The target is the ribosome maturation factor RimP from Bacteroidota.

Target sequence: MIKRQEIEDLIAEQLEGTDQFLVELTINEANKIQVFLDSDSQLTITDCIKVSRQIESNLDREEDDFELNVSSAGLDLPLRKQRQYKKHLNKLMKIKTNNDETLLLRMDKVNDKSIEGIPLKKNKNAKKGAKKQFIELERVEIPFSSIIEGKIEVVF

Starting nanobody, numbered sequentially along the chain: QVQLQESGGGLVQAGSSLRLACAATGSTGSISIFGWYRQAPGKQRGMVAIIESDGSTEYADSVKGRFTISRDNAKNTVYLQMNSLKPEDTATYYCHAIGPSVSPGYFQVRSYWGQGTQVTVSS

A model of the two together, with the target as the first chain:
Amino acid sequence: MIKRQEIEDLIAEQLEGTDQFLVELTINEANKIQVFLDSDSQLTITDCIKVSRQIESNLDREEDDFELNVSSAGLDLPLRKQRQYKKHLNKLMKIKTNNDETLLLRMDKVNDKSIEGIPLKKNKNAKKGAKKQFIELERVEIPFSSIIEGKIEVVF
Amino acid sequence: QVQLQESGGGLVQAGSSLRLACAATGSTGSISIFGWYRQAPGKQRGMVAIIESDGSTEYADSVKGRFTISRDNAKNTVYLQMNSLKPEDTATYYCHAIGPSVSPGYFQVRSYWGQGTQVTVSS
């Protein structure tokens, strides 16, 4: 069986001294290994290639063959780690909370256990292309413990 | 999917040369890195040479000065020129490729392997 800990150790060794980190590692029953990475700055394809080489060069295939994919976390994917939030300061976030409410938040602060920002609500009276497409609501603090899903919201 | 097909292996005497080739075929994708790896019986698969799309190369210490990796980007083909072959170079040689897979909102790097070609160097 492919050992999850061995893969995690290889990844950690490659990322030592960088601002990159493992977001998620999955291994299915067909030995398909999926590695999702992010960084405090801008993750590149080269960064993913280096992790791929680290695993491919050091993980033994003699007993168990495998398929390896190394990916960025992506803008369309939910944020999985609290560490991911900090680089998205002042961006619009779609936040789903544990009471099944969803809010659009301009996040301007990330604390150890929470995020803060200005919730936005669509302005029903705004014409297409107007700068005031959103109404600002009262500032909120949202604990990470209450966040079920956070995603970057793309505004056109 | 990308498929890698090696050619050029064989049995040669020590001191001889061989040239391996590996052609990438299949679905569309840019290959960022080609590589040659080798595996002798009972040993782990080890890197021999790697070449990036910009022509940058890396070699294992045991083959520096004797082996040369090159690529033809138009043909999606990588070559390994192996000179001054030694019995220690006897192994199955595997073509390896790393290429991006396009997905909306993120990028992914996938690893591909050939089936291997045998190189045997007699003393």

All structures and binding outcomes here are predictions from modelled interfaces, not measurements.

## I33L+Q108E

Q: The binder's I33 in CDR1 packs against target I49, while Q108 in CDR3 rests on target N69 and S71 and hydrogen-bonds to S71. What does I33L+Q108E do?

A: It gives a predicted gain and becomes the parent sequence. L33 lies against target R53, E108 keeps only the S71 packing, and binder R110 loses its salt bridge to target E67. These contacts do not explain the gain, and neither substitution can be credited alone.

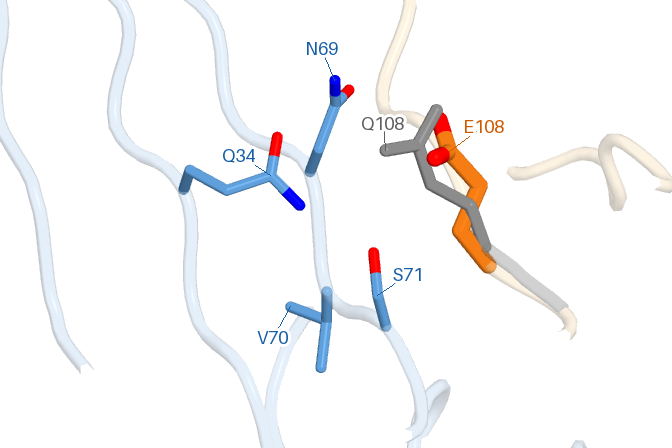
Q108E beside target N69 and S71, with the old side chain gray, the new one orange and target residues blue. The close-ups each come from a single predicted structure, whose polar contacts are dashed; only those that persist from model to model count as bonds in the text.

## F107V

Q: F107 in CDR3 covers target T44, I45 and S72, and its backbone hydrogen-bonds to S72. What happens with F107V?

A: Predicted binding is about the same, and the parent stays. V107 retains the I45 packing and the bonds to S72, which suggests that these matter more than the ring.

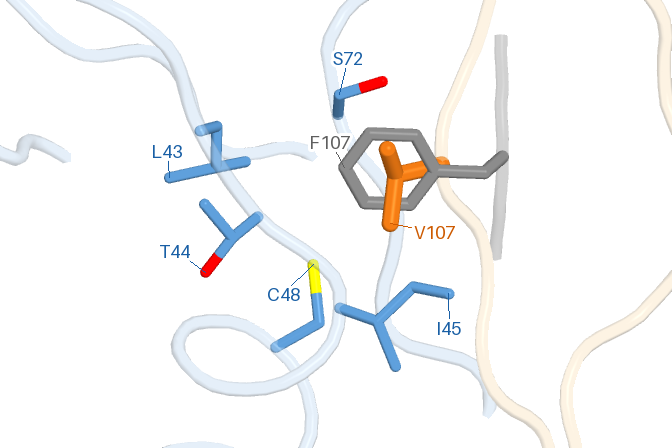
F107V near target T44, I45 and S72.

## I50Q+E58S

Q: In CDR2, I50 packs against target R53 and E58 forms a salt bridge with it. How does I50Q+E58S fare?

A: The pair is expected to hurt and is dropped. Q50 only grazes R53, S58 has no stable contact, and binder L33 slips off R53. Binder E52 picks up a salt bridge to that arginine, apparently without making up for the lost packing and charge pairing.

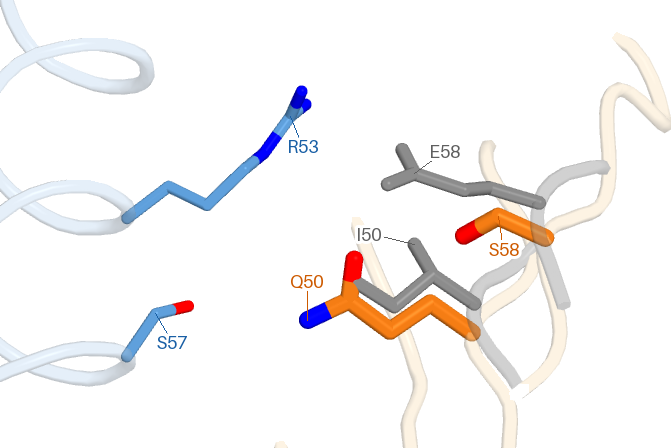
I50Q+E58S near target R53 and S57.

## I98R+R110N

Q: In CDR3, I98 packs on target I49, while R110 touches and hydrogen-bonds to target N69, near the like-charged K32. What follows from I98R+R110N?

A: A large predicted loss follows, so the parent stays. The model cannot place the binder reliably, leaving no contacts to interpret. A charge beside hydrophobic I49 may be costly, but either substitution could be responsible.

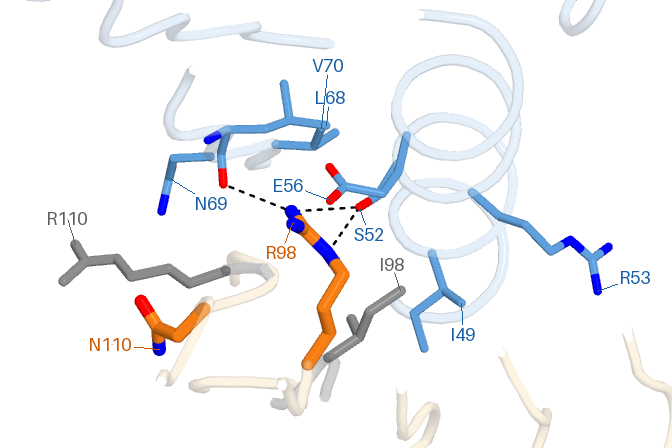
I98R+R110N with target I49, E56 and N69.

## Y106W+V109G

Q: In CDR3, Y106 lies on target S71 and G74. V109 packs against target C48, I49 and V70, pairing its backbone with V70. What does Y106W+V109G do?

A: It is predicted to diminish binding sharply and is discarded. No dependable arrangement of the complex emerges. Glycine could empty a hydrophobic site and loosen the backbone pairing, though the bulkier tryptophan may also contribute.

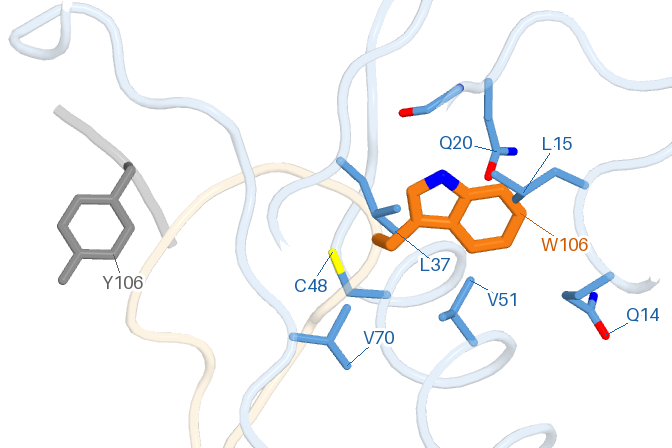
Y106W in the variant overlaid on the parent's pose, with target residues including L37, C48 and V70.

## E58W+V109I

Q: Binder E58 pairs with target R53, and binder V109 sits among target C48, I49 and V70. How does E58W+V109I compare?

A: The result is a predicted loss, and the parent is retained. I109 preserves the valine's contacts, whereas W58 finds no lasting partner and binder L33 leaves R53. The missing salt bridge is a plausible cause, although crowding by isoleucine cannot be excluded.

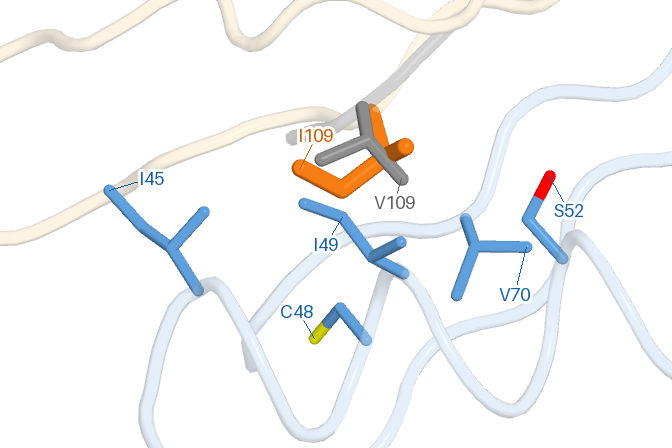
V109I among target C48, I49 and V70.

## G99L

Q: G99 in CDR3 has no consistent contact with the target. Does G99L make a difference?

A: It is expected to help, and this variant becomes the parent sequence. L99 also stays clear of the target, and binder R110 loses its hold on target N69, so the contacts offer no explanation. Leucine may restrict the loop to a useful shape.

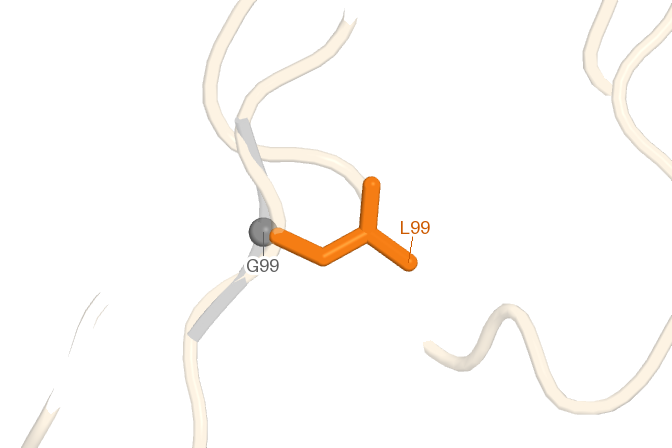
G99L, with no target residue close enough to draw.

## S111V

Q: S111 in CDR3 touches and hydrogen-bonds to target E56, and pairs its backbone with target L68. What is the effect of S111V?

A: Binding is predicted to diminish, so serine stays. V111 keeps the packing and backbone bond but has no hydroxyl to offer the E56 carboxylate, a likely reason for the loss. Binder E108 also loses contact with target N69.

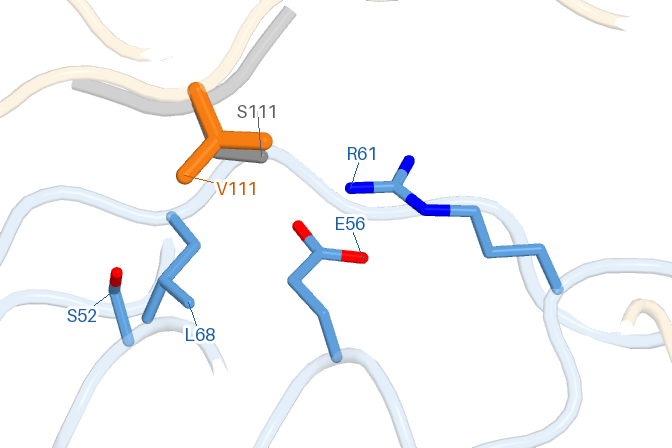
S111V beside target E56 and L68.

## G105L+F107V

Q: G105 in CDR3 makes a backbone hydrogen bond with target L75. Binder F107 spans target L43, T44, I45, C48 and S72, with backbone bonds to S72. What does G105L+F107V bring?

A: It is predicted to boost binding and becomes the parent sequence. The backbone bonds survive, and L105 adds packing on target D76. V107 packs only on I45, now joined there by binder V102 and V109, while binder Y106 leaves target S71 and G74. F107V alone was neutral in an earlier parent, which points toward L105 or the combination.

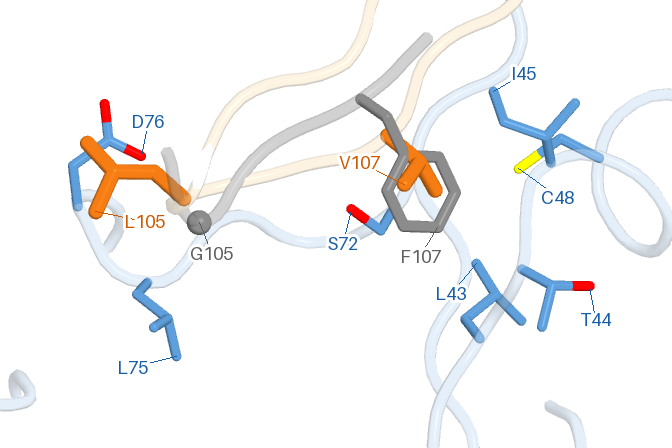
G105L+F107V near target I45, S72, L75 and D76.

## E108H

Q: Binder E108 now hydrogen-bonds to target N69 and rests on S71. What happens with E108H?

A: Little change is predicted, and the parent stands. H108 makes the same contacts, suggesting that a negative charge is unnecessary here.

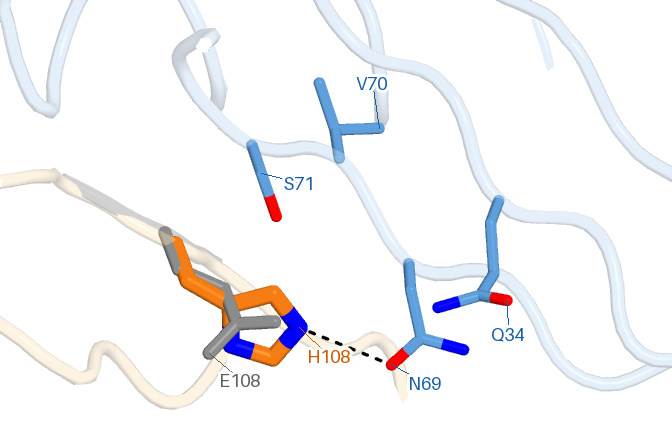
E108H beside target N69 and S71.

## S101N+S111Y

Q: S101 in CDR3 just brushes target I45, while binder S111 bonds to target E56 and L68. How does S101N+S111Y fare?

A: It is expected to hurt substantially and is set aside. N101 remains marginal. Y111 packs on target S52 but loses the bonds to E56 and L68, and framework W113 loses its own hydrogen bond to E56. Tyrosine is probably too large here, though the variant does not isolate it.

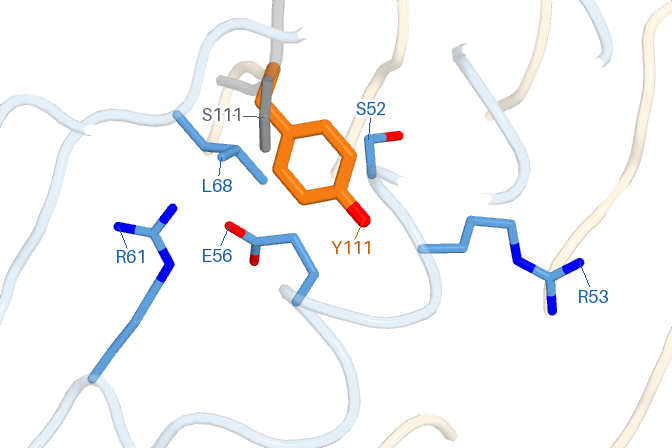
S111Y near target S52, E56 and L68.

## E108R

Q: Binder E108 contacts target N69 and S71. What does reversing its charge with E108R do?

A: Predicted binding holds roughly level, so E108 stays. R108 keeps the S71 packing without the N69 bond, and binder R110 regains a salt bridge to target E67. This position appears tolerant of either charge.

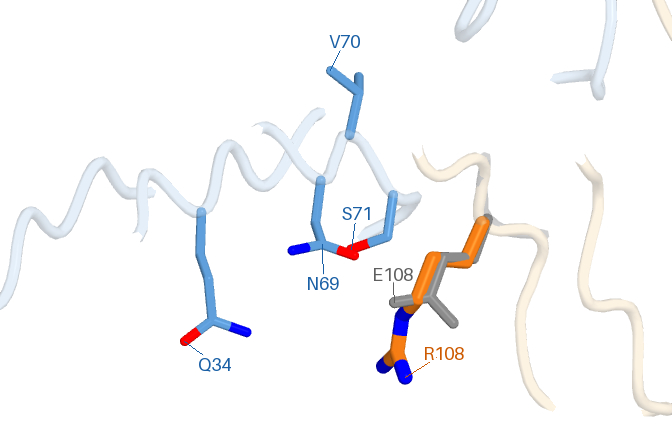
E108R beside target N69 and S71.

## L105P+E108Q

Q: Binder L105 packs on target D76 and pairs its backbone with L75, while binder E108 contacts target N69 and S71. What comes of L105P+E108Q?

A: The variant shows a large predicted loss and is not kept. P105 loses steady contact with the target, and Q108 retains only the S71 packing. Given the tolerance at 108, proline is the likelier cause: it lacks a backbone NH and constrains the loop.

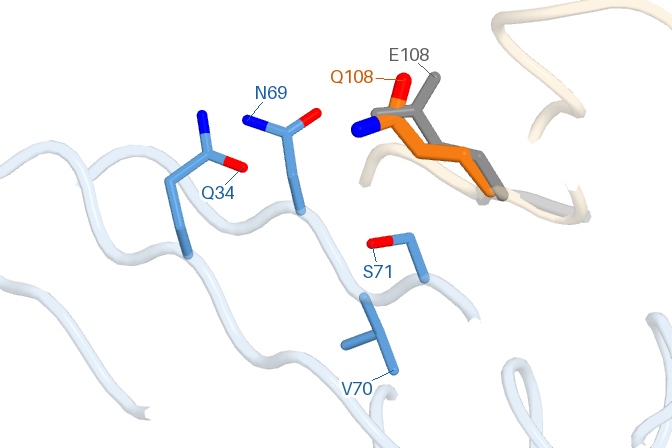
E108Q beside target N69 and S71.

## S32A

Q: S32 in CDR1 lightly touches target I45 and I49. Does S32A matter?

A: No appreciable change is expected, and the parent is unchanged. A32 only skims I49, so the hydroxyl seems to contribute little.

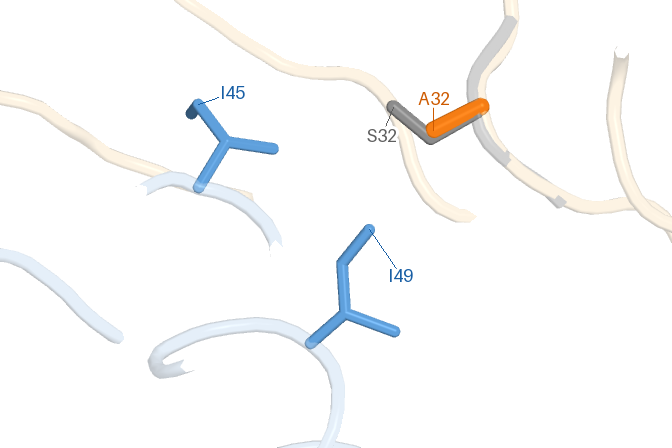
S32A near target I45 and I49.

## L105F

Q: Binder L105 bonds to the backbone of target L75 and leans on D76. What does L105F do?

A: It is predicted to be about neutral, so leucine stays. F105 keeps both interactions, suggesting that the site accepts a ring but gains nothing from it.

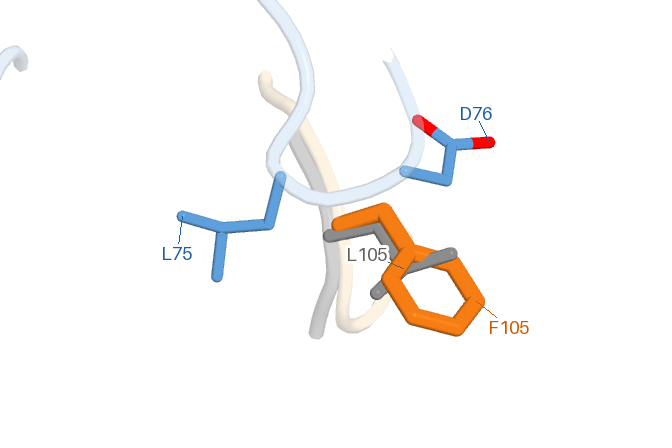
L105F beside target L75 and D76.

## I98K

Q: Binder I98 packs against target I49. What is the effect of I98K?

A: This substitution is expected to hurt and is dropped. K98 leaves I49, packs on target S52 and R53, hydrogen-bonds to S52 and forms a salt bridge with E56. These polar gains apparently do not repay the lost hydrophobic packing, consistent with the earlier variant carrying arginine here.

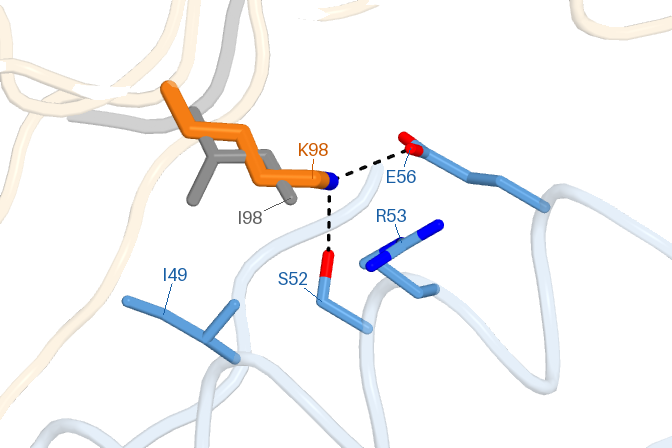
I98K among target I49, S52, R53 and E56.

## L33Y

Q: L33 in CDR1 now makes only glancing contact with target I49 and R53. How does L33Y compare?

A: A loss is predicted, and the parent stays. Y33 packs on R53 and hydrogen-bonds to it, so the contacts alone do not account for the result. The ring might crowd its neighbours.

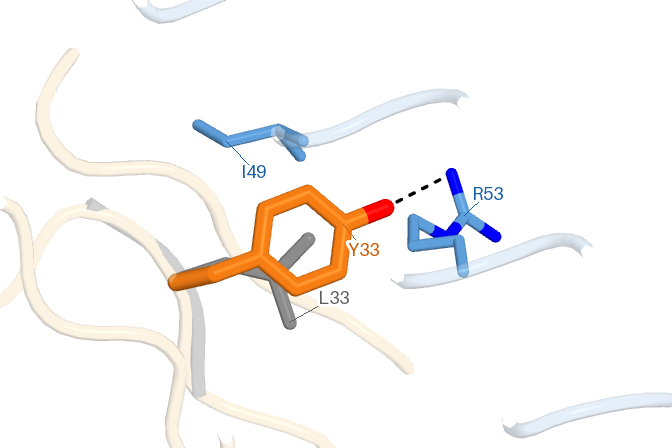
L33Y near target I49 and R53.

## The resulting design

The best design carries I33L+G99L+G105L+F107V+Q108E. It shows a large predicted gain over the start, with a confidently modelled interface.

Final sequence: QVQLQESGGGLVQAGSSLRLACAATGSTGSISLFGWYRQAPGKQRGMVAIIESDGSTEYADSVKGRFTISRDNAKNTVYLQMNSLKPEDTATYYCHAILPSVSPLYVEVRSYWGQGTQVTVSS

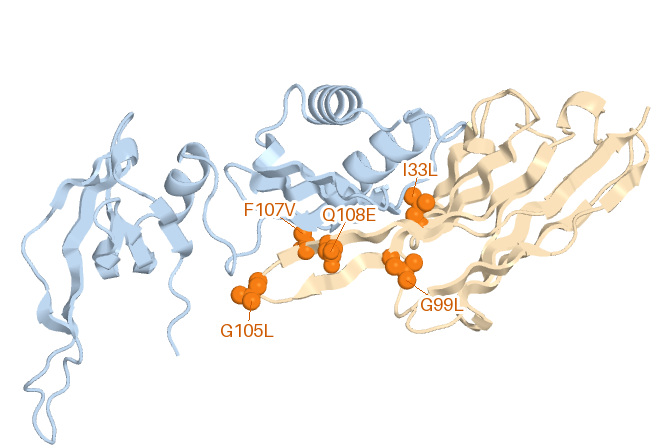
The final complex, with the target pale blue, the binder pale orange and side chains that differ from the start as orange spheres.

## What this target wants

The predictions favor a CDR3 that runs along the target's backbone, with binder positions 105, 107, 109 and 111 hydrogen-bonding to target L75, S72, V70 and L68, respectively. Beside it, nonpolar I98, P100, V102, V107 and V109 cover the target's helical patch of I45, C48 and I49. Leucine or phenylalanine suits binder position 105, and leucine is preferred to glycine at 99 despite making no steady contact.

The favored polar contacts are a small hydroxyl side chain at binder 111 and framework W113, both bonding to target E56, and probably an acid at binder 58 facing target R53. Binder position 108 accepts glutamate, histidine or arginine.

The predictions disfavor a positive charge at binder 98, valine at 111 and tyrosine at 33. Proline at 105, glycine at 109 and tyrosine at 111 also look risky, although each appears only alongside another substitution.